Editing a minibinder against an Anaerococcus sugar phosphate isomerase/epimerase family protein

The target was a sugar phosphate isomerase/epimerase family protein from Anaerococcus.

Target sequence: MKLIGLCSVTFRDKSVDEIVDLAIENGLNYIEWGADIHLPPGDFEKAERIKNICQKNNIFYSYGSYFKYKEDDDINLVLATAEVLGAKDVRIWAKRISSKDISTLEYEKFIRVSKEICDKAKNKNININFENHRKTLTDTTKSAKKLLADIDKDNLYMYWQPQAGNNTSERLEAIDILKDKISNVHVFNWDDEFNRYPLKDARDEWKSYVDKLGDDRAYLLEFVEGDSIEQFREDAKVLKEIIGG

Starting binder sequence: MTEKERKETIEATRKILYYIISRTGKADSAEYYEVLYILDDLKKMSDEELWNQYIKYLGQAFA

This is the structural model for those sequences.
């Protein structure tokens, strides 16, 4: 079964129920639930409700937390919320500092804390996922590969997305280098200035990424042009064609 | 301002900030993420400072 869905934060102004209805309408079966609006850490009643709605509708899901190693972030609360939700995958951020700017001492601390996080997650049958992203330690392919190796945990992966500032060739290379540790994929079409475009305009590009990544992972729509439901429907159709065809 | 009113004002400010970011059509996740830092600062403000920040952002939404 192919996993095709959306990040809930594509539509921050919509309720959990509206996001689930949108997924069903478009034949999608996976939702990454954002921790800023849709499922804040510690809202266990909402986590249970989301779990029940998704399971009733045969929708798989993950938890997109905003844990970023800040002093007042609470990884135990994030993991407890994910456990109540029944999510196998939790996204966290590899701090909020570019890889070129972190000191050796802070990097070593990040590695030690990350090992502890992965061990806690493992005890709850949870995988930890970073995301390639500007202003984080995973802002380059080389830095991402290095930190994944330094942490060295079998429940640690990263998501992949088309990072601004990289051309198609660079993105394909990143996929090749990281493939064994890439779990889920965020799908959108944007330029280096974060202008968003219909997914169809990048159909051949995305076909090349999917060909390298394979169809044994989730592909999740995000950053739809104009936050438009109509554009989202078109993008969902295009993505299903790319993956299915 | 009651604790309930403070929480409602902070939540209204989050919605305003997300609206401001979304109308550019150019944001990645980092802009939405920075809203969380803004909200943490608002939680530490006096009632008067919080209200003034809320009004400021509300005004930006109409700009």
């Amino acid at each position: 079964m192919k996993l095709i869905g959306l990040c809930s934060v594509t539509f921050r102004d919509k309720s959990v129920d509206e996001i689930v209805d949108l997924a069903i309408e478009n034949g999608l079966n996976y939702i990454e639930w954002g921790a800023d609006i849709h499922l804040p850490p510690g809202d266990f009643e909402k986590a249970e409700r989301i779990k029940n709605i998704c399971q009733k509708n045969n929708i798989f899901y993950s938890y997109g937390s905003y844990f970023k190693y800040k002093e007042d972030d609470d990884i135990n609360l994030v993991l407890a919320t994910a456990e109540v939700l029944g999510a196998k995958d939790v996204r966290i951020w590899a701090k909020r500092i570019s890889s070129k700017d972190i000191s050796t001492l802070e990097y070593e601390k990040f590695i030690r804390v990350s090992k502890e996080i992965c061990d806690k997650a493992k005890n709850k049958n949870i995988n930890i996922n970073f995301e390639n992203h500007r202003k984080t330690l995973t802002d380059t392919t080389k830095s991402a590969k290095k930190l994944l190796a330094d942490i060295d945990k079998d429940n640690l992966y990263m998501y992949w997305q088309p990072q601004a500032g990289n051309n198609t060739s660079e993105r394909l290379e990143a996929i090749d280098i990281l493939k064994d540790k890439i779990s889920n994929v965020h799908v959108f079409n944007w330029d280096d200035e974060f202008n968003r475009y219909p997914l169809k305009d990048a159909r051949d590009e995305w076909k090349s990424y999917v060909d390298k990544l394979g169809d044994d992972r989730a592909y999740l729509l995000e950053f739809v042009e104009g936050d438009s439901i109509e554009q989202f429907r078109e993008d969902a159709k295009v993505l299903k064609e790319i993956i299915g065809g | 301002m009651t604790e309930k009113e403070r929480k409602e004002t902070i939540e209204a400010t989050r919605k305003i900030l997300y609206y401001i970011i979304s109308r550019t059509g150019k944001a990645d996740s980092a802009e939405y993420y920075e809203v969380l830092y803004i909200l943490d600062d608002l939680k530490k403000m006096s009632d008067e400072e919080l209200w003034n920040q809320y009004i400021k952002y509300l005004g930006q939404a109409f700009a």

All structures and changes in binding described here were computer predictions, with nothing measured at the bench.

1. The first round put asparagine in place of Asp40 in the binder's second helix, removing a negative charge. The starting design had no reliable placement on the target, so the aspartate's contacts were unknown. The modelled interaction got weaker, and the starting design remained the current lead. The variant could not be placed reliably either, leaving no contacts to explain the loss.

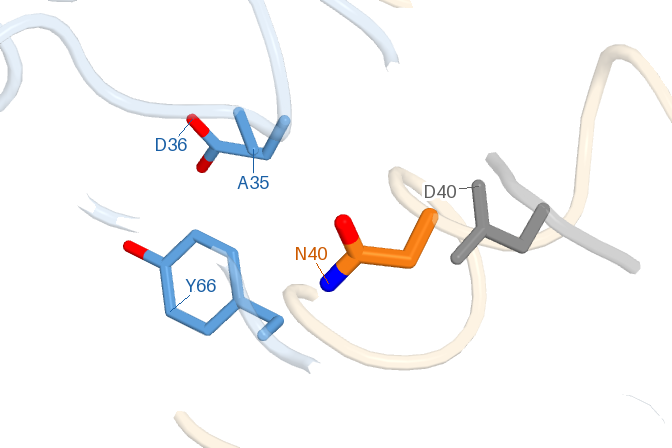
Asparagine (orange) in place of binder Asp40 (gray), with target Ala35, Asp36 and Tyr66 (blue) and the old binder laid onto the new pose. Throughout, dashed lines are the polar contacts of just the one model drawn; the description keeps to bonds found in a majority of the models.

2. Next came tryptophan in place of Asp28, in the loop between the binder's first two helices. No partners could be assigned to the aspartate. Trading this small acid for a bulky ring weakened the modelled interaction, and the edit was dropped. The pose stayed uncertain, as did the cause.

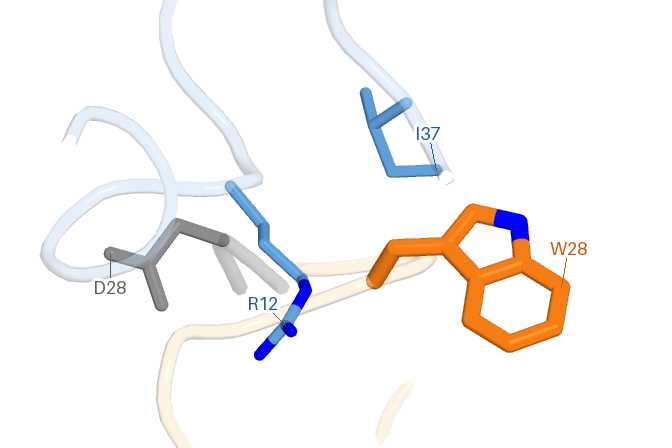
Tryptophan in place of binder Asp28, with target Arg12 and Ile37 and the old binder overlaid on the new pose.

3. The second helix received glutamate in place of Tyr32, whose contacts were likewise unknown. The result was a weaker modelled interaction, so the tyrosine stayed. Losing aromatic surface or adding charge could have been responsible, but there was no dependable pose to judge from.

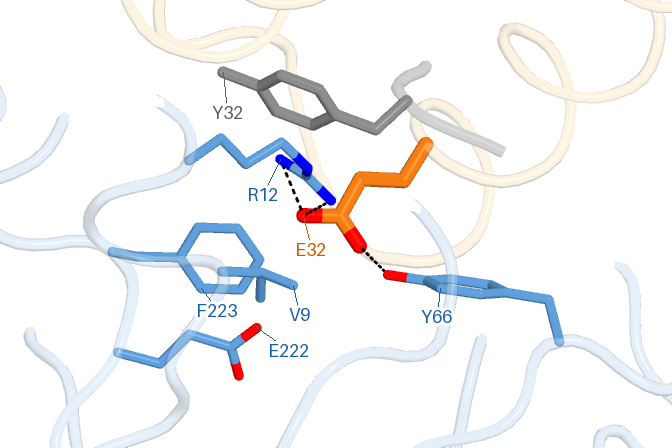
Glutamate in place of binder Tyr32, with target Val9, Arg12, Tyr66, Glu222 and Phe223.

4. This round tried leucine in place of Tyr37, another second-helix residue without assignable contacts. The modelled interaction became much stronger, and the variant became the current lead. The binder now had a well-defined pose, with Leu37 resting against target Lys68 and Lys70. Lysine offers a hydrocarbon stretch beneath its charged tip, and leucine probably fitted against these stretches where the longer, more rigid tyrosine could not.

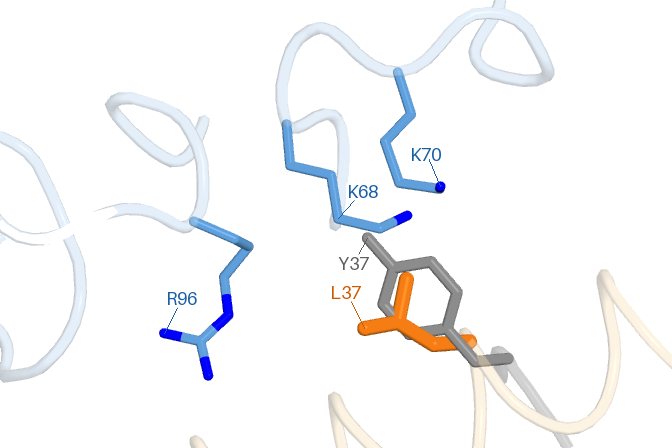
Leucine in place of binder Tyr37, with target Lys68, Lys70 and Arg96.

5. Two second-helix edits came together: leucine in place of Ser29 and tyrosine in place of Leu37. Ser29 had lain against target Trp93 and His133, and Leu37 against target Lys68 and Lys70. The pair made the modelled interaction much weaker and was discarded. The binder's placement became uncertain again. Undoing the previous edit could have accounted for this by itself, so the effect of Leu29 remained unresolved.

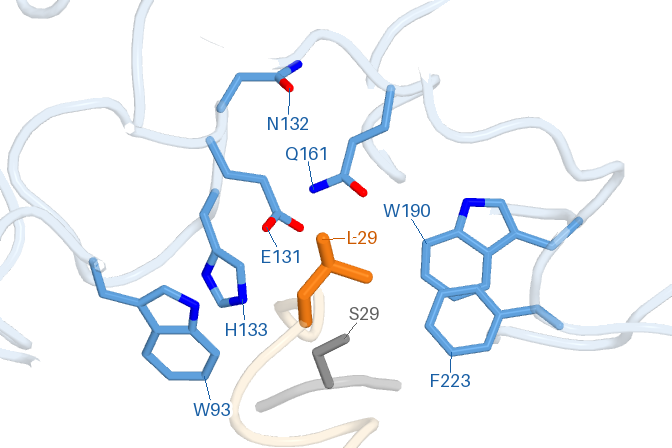
Leucine in place of binder Ser29, with target residues including Trp93, His133 and Trp190.

6. In the binder's loop, glutamine went in place of Gly25, which had only grazed target Phe194 and Arg196. The modelled interaction weakened sharply, and the current lead stood. No trustworthy pose emerged. Glycine can adopt backbone angles that other residues find costly, so the loop may have needed that freedom, or lacked room for a side chain.

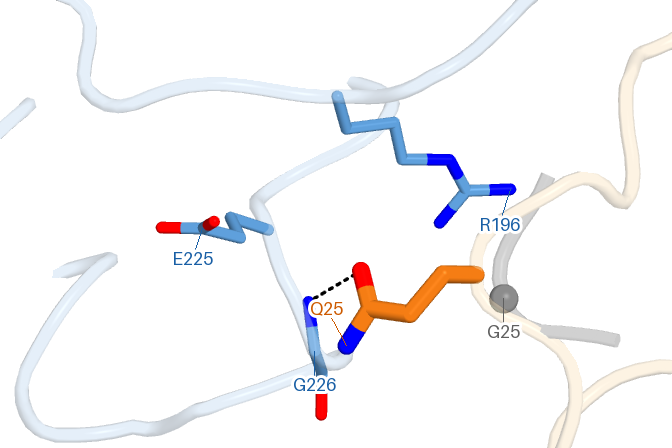
Glutamine in place of binder Gly25, with target Arg196, Glu225 and Gly226.

7. The binder's third helix took serine in place of Gln53 and leucine in place of Ile55. Neither old residue had touched the target consistently. Together the edits strengthened the modelled interaction, and both were carried forward. The new residues made no lasting contact either, while binder Ser29 lost its packing against target His133. The contacts did not explain the gain. An indirect effect on the binder's fold was possible, but neither edit could be credited alone.

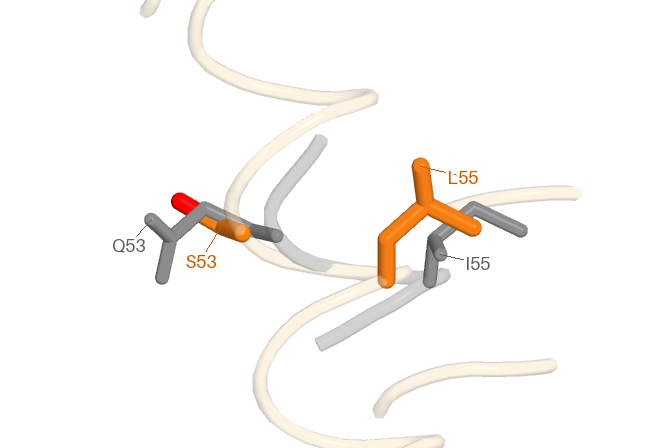
Serine in place of binder Gln53 and leucine in place of Ile55, with no target residue close enough to draw.

8. Serine was tried in place of binder Leu36, which had packed against target Asp36 and Tyr66 from the second helix. A much weaker modelled interaction followed, and leucine was retained. Ser36 merely brushed target Lys68. Binder Ser29 regained target His133, but binder Leu37 and Asp40 lost their packing and salt bridge, respectively, with Lys68. A backbone hydrogen bond from binder Gly25 to target Arg196 also disappeared. The leucine's nonpolar bulk had probably helped seat the whole helix.

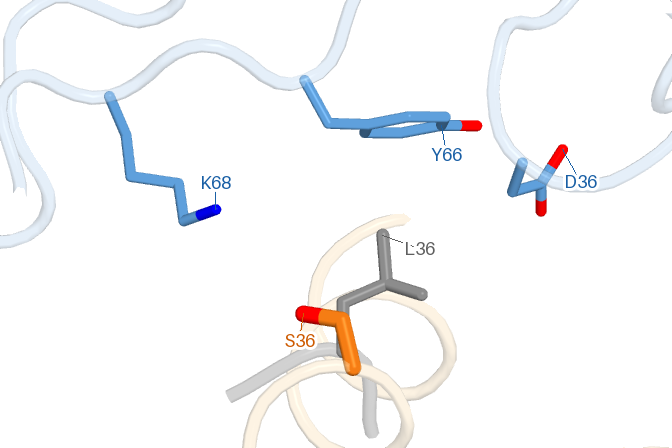
Serine in place of binder Leu36, with target Asp36, Tyr66 and Lys68.

9. Phenylalanine in place of Tyr33 removed a hydroxyl from a second-helix ring that had sat against target Lys68, Trp93 and Arg96. The modelled interaction was essentially unchanged, and the current lead kept its tyrosine. Phe33 held the same partners and added target Tyr66, while binder Ser29 again met target His133. This suggested that the ring did the useful work, with little help from the hydroxyl.

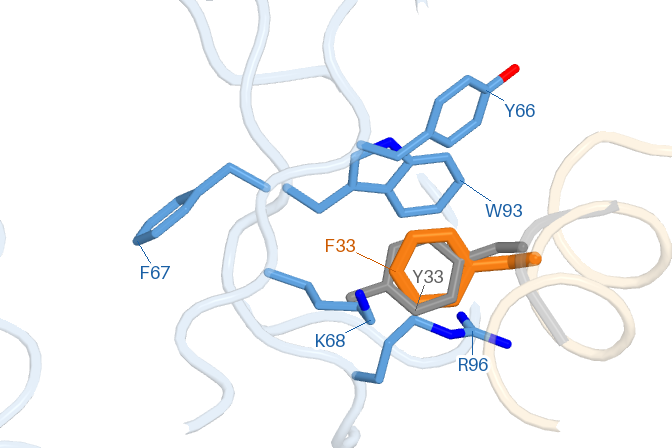
Phenylalanine in place of binder Tyr33, with target Tyr66, Phe67, Lys68, Trp93 and Arg96.

10. Lysine in place of Glu31 reversed a charge early in the second helix, where the glutamate had made only glancing contact with target Arg134. The modelled interaction came out far weaker, and the edit was set aside. The variant had no reliable pose. Repulsion between the lysine and Arg134 was a plausible cause, since charges act on each other even without close packing.

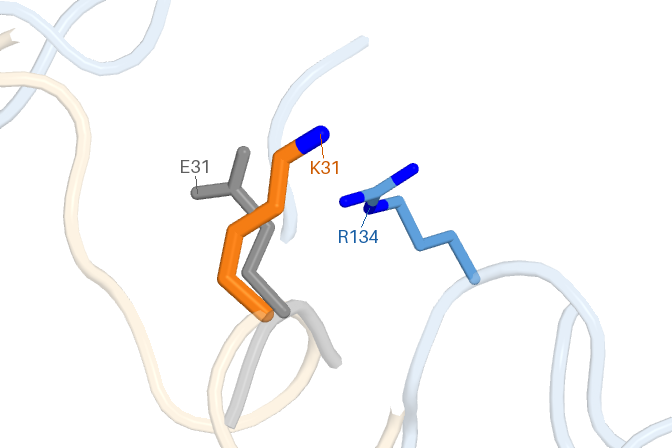
Lysine in place of binder Glu31, with target Arg134 and the variant laid onto the earlier design's pose.

11. This round combined aspartate in place of Ala30 with phenylalanine in place of Leu36, both in the second helix. Ala30 had lightly touched target Trp93, Arg96, His133 and Arg134, and Leu36 had leaned on target Asp36 and Tyr66. The modelled interaction weakened greatly, so neither edit was kept. The binder lost its defined placement. Either larger side chain might have crowded the interface, but their effects could not be separated.

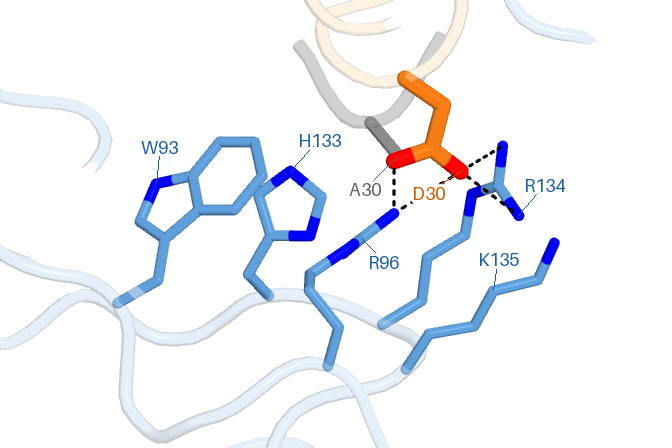
Aspartate in place of binder Ala30, with target Trp93, Arg96, His133, Arg134 and Lys135.

12. Phenylalanine went in place of binder Asp40, which in the current lead formed a salt bridge with target Lys68. This left the modelled interaction much weaker, and aspartate stayed. The new ring's contacts could not be read with confidence. Asparagine had also fared worse here in round 1, although in a design with no clear pose, so both results were consistent with a need for negative charge.

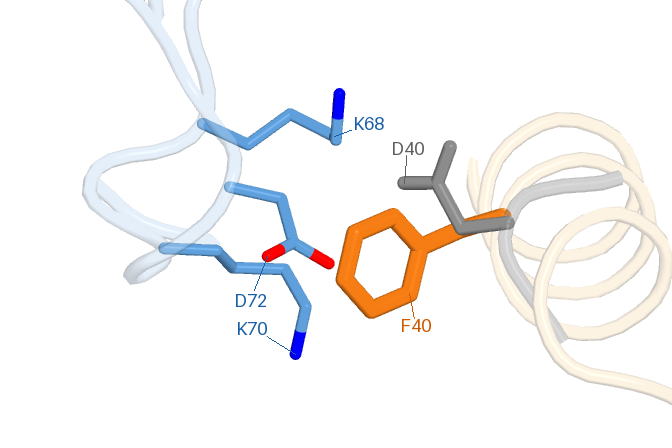
Phenylalanine in place of binder Asp40, with target Lys68, Lys70 and Asp72 and the variant overlaid on the earlier design's pose.

13. Aspartate in place of Glu34 shortened a second-helix side chain that had formed a salt bridge with target Arg96. The modelled interaction got stronger, making this variant the current lead. Asp34 formed the same bridge, so no new contact accounted for the gain. The shorter acid may have held its charge in a better position, or had less flexibility to give up on pairing.

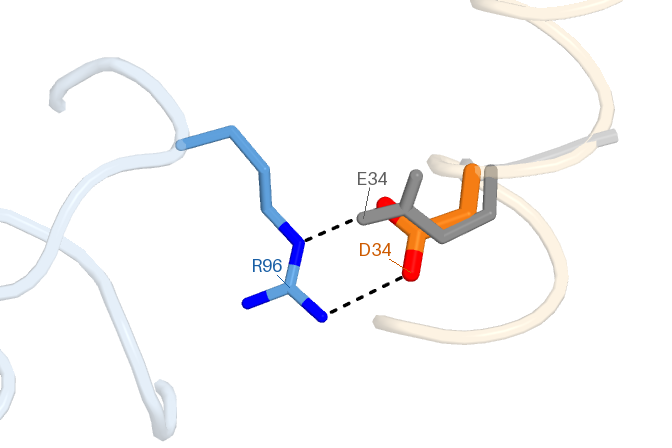
Aspartate in place of binder Glu34, with target Arg96.

14. The binder's first helix received glutamine in place of Tyr18. The tyrosine had nestled against target Arg12, Asp36 and Ile37 and hydrogen-bonded to that aspartate. The modelled interaction was much weaker, and the edit was dropped. Gln18 kept the hydrogen bond but lost the packing. Elsewhere, binder Gly25 and Ala30 lost contacts with target Arg196 and Arg134, respectively, while binder Ser29, Glu31 and Tyr33 gained others. Those gains apparently could not replace the broad surface of the ring.

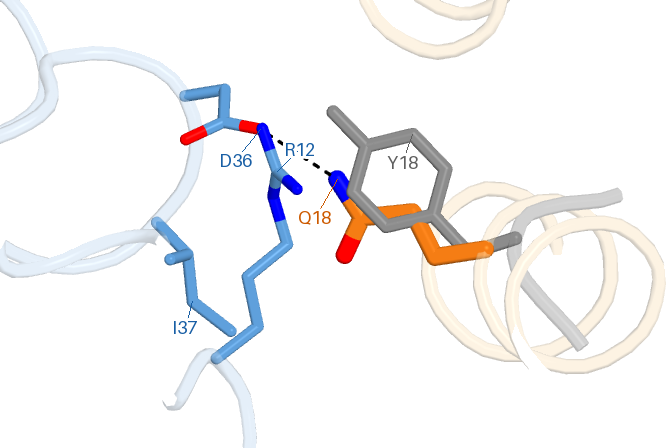
Glutamine in place of binder Tyr18, with target Arg12, Asp36 and Ile37.

15. Glutamate in place of Gln60 added a charge to the third helix, at a position with no persistent target contact. The modelled interaction stayed about the same, and the edit was not carried forward. Glu60 found no steady partner either, which probably explained why the charge mattered so little.

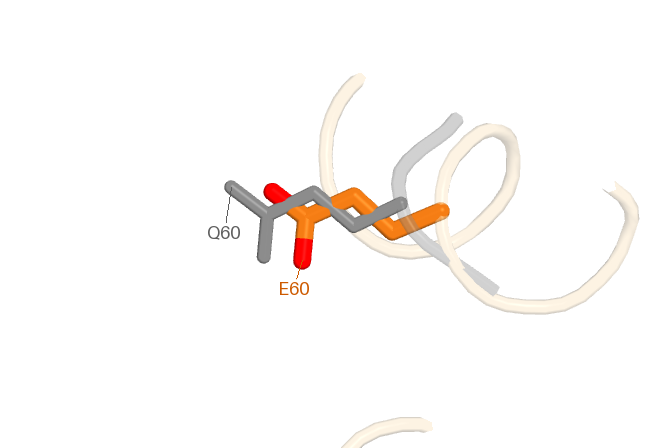
Glutamate in place of binder Gln60, with no target residue near enough to show.

16. Glutamine was put in place of binder Leu36, which still lay against target Asp36 and Tyr66. The modelled interaction became far weaker, leaving the current lead unchanged. Gln36 kept Tyr66 but lost Asp36, and binder Gly25 lost its hydrogen bond to target Arg196. New contacts from binder Ser29, Ala30 and Glu31 to target His133, Arg96 and Arg134, respectively, did not compensate. Taken with serine in round 8, this suggested that the position needed nonpolar character as well as reach.

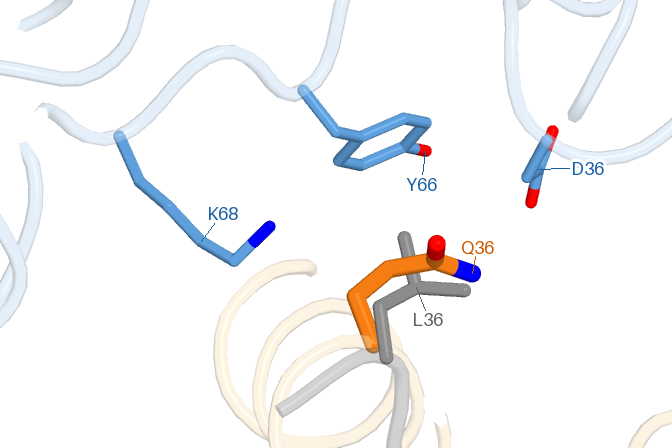
Glutamine in place of binder Leu36, with target Asp36, Tyr66 and Lys68.

The best design overall came from round 13, with leucine in place of Tyr37, serine in place of Gln53, leucine in place of Ile55 and aspartate in place of Glu34. Its interface was confidently predicted, and its modelled interaction was much stronger than that of the starting design.

Final binder sequence: MTEKERKETIEATRKILYYIISRTGKADSAEYYDVLLILDDLKKMSDEELWNSYLKYLGQAFA

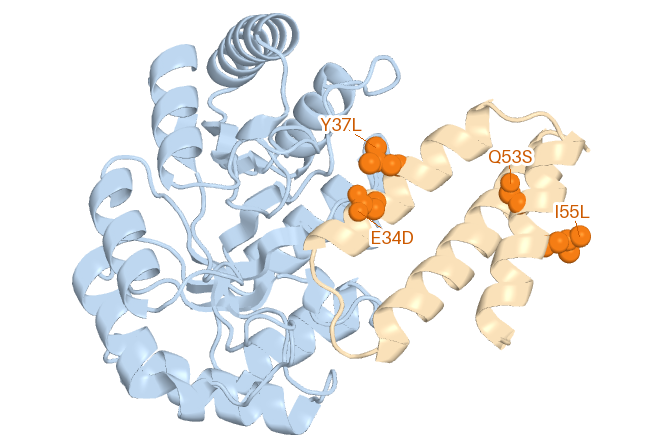
The whole final complex, with the target pale blue, the binder pale orange and the side chains that differ from the start as orange spheres.

Against this target, the predictions favored a second helix with a nonpolar core of contacts: leucine at binder position 37 against target Lys68, Lys70 and Arg96, leucine at 36 against target Asp36 and Tyr66, and tyrosine or phenylalanine at 33 against target Lys68, Trp93 and Arg96. Around this core they favored acids, with binder Asp40 paired to target Lys68, binder Asp34 to target Arg96 and binder Glu31 retained near target Arg134. Beyond that helix, they favored the ring of binder Tyr18 against target Arg12, Asp36 and Ile37, and glycine at loop position 25, whose backbone hydrogen-bonded to target Arg196. Binder Ser53 and Leu55 were favored as a pair, for reasons the contacts did not reveal.

The predictions argued against tyrosine at binder position 37, polar residues at 36, glutamine at 18 or 25, lysine at 31 and loss of the charge at 40. Extra contacts elsewhere did not rescue the variants that gave up the packing of binder Tyr18 or Leu36.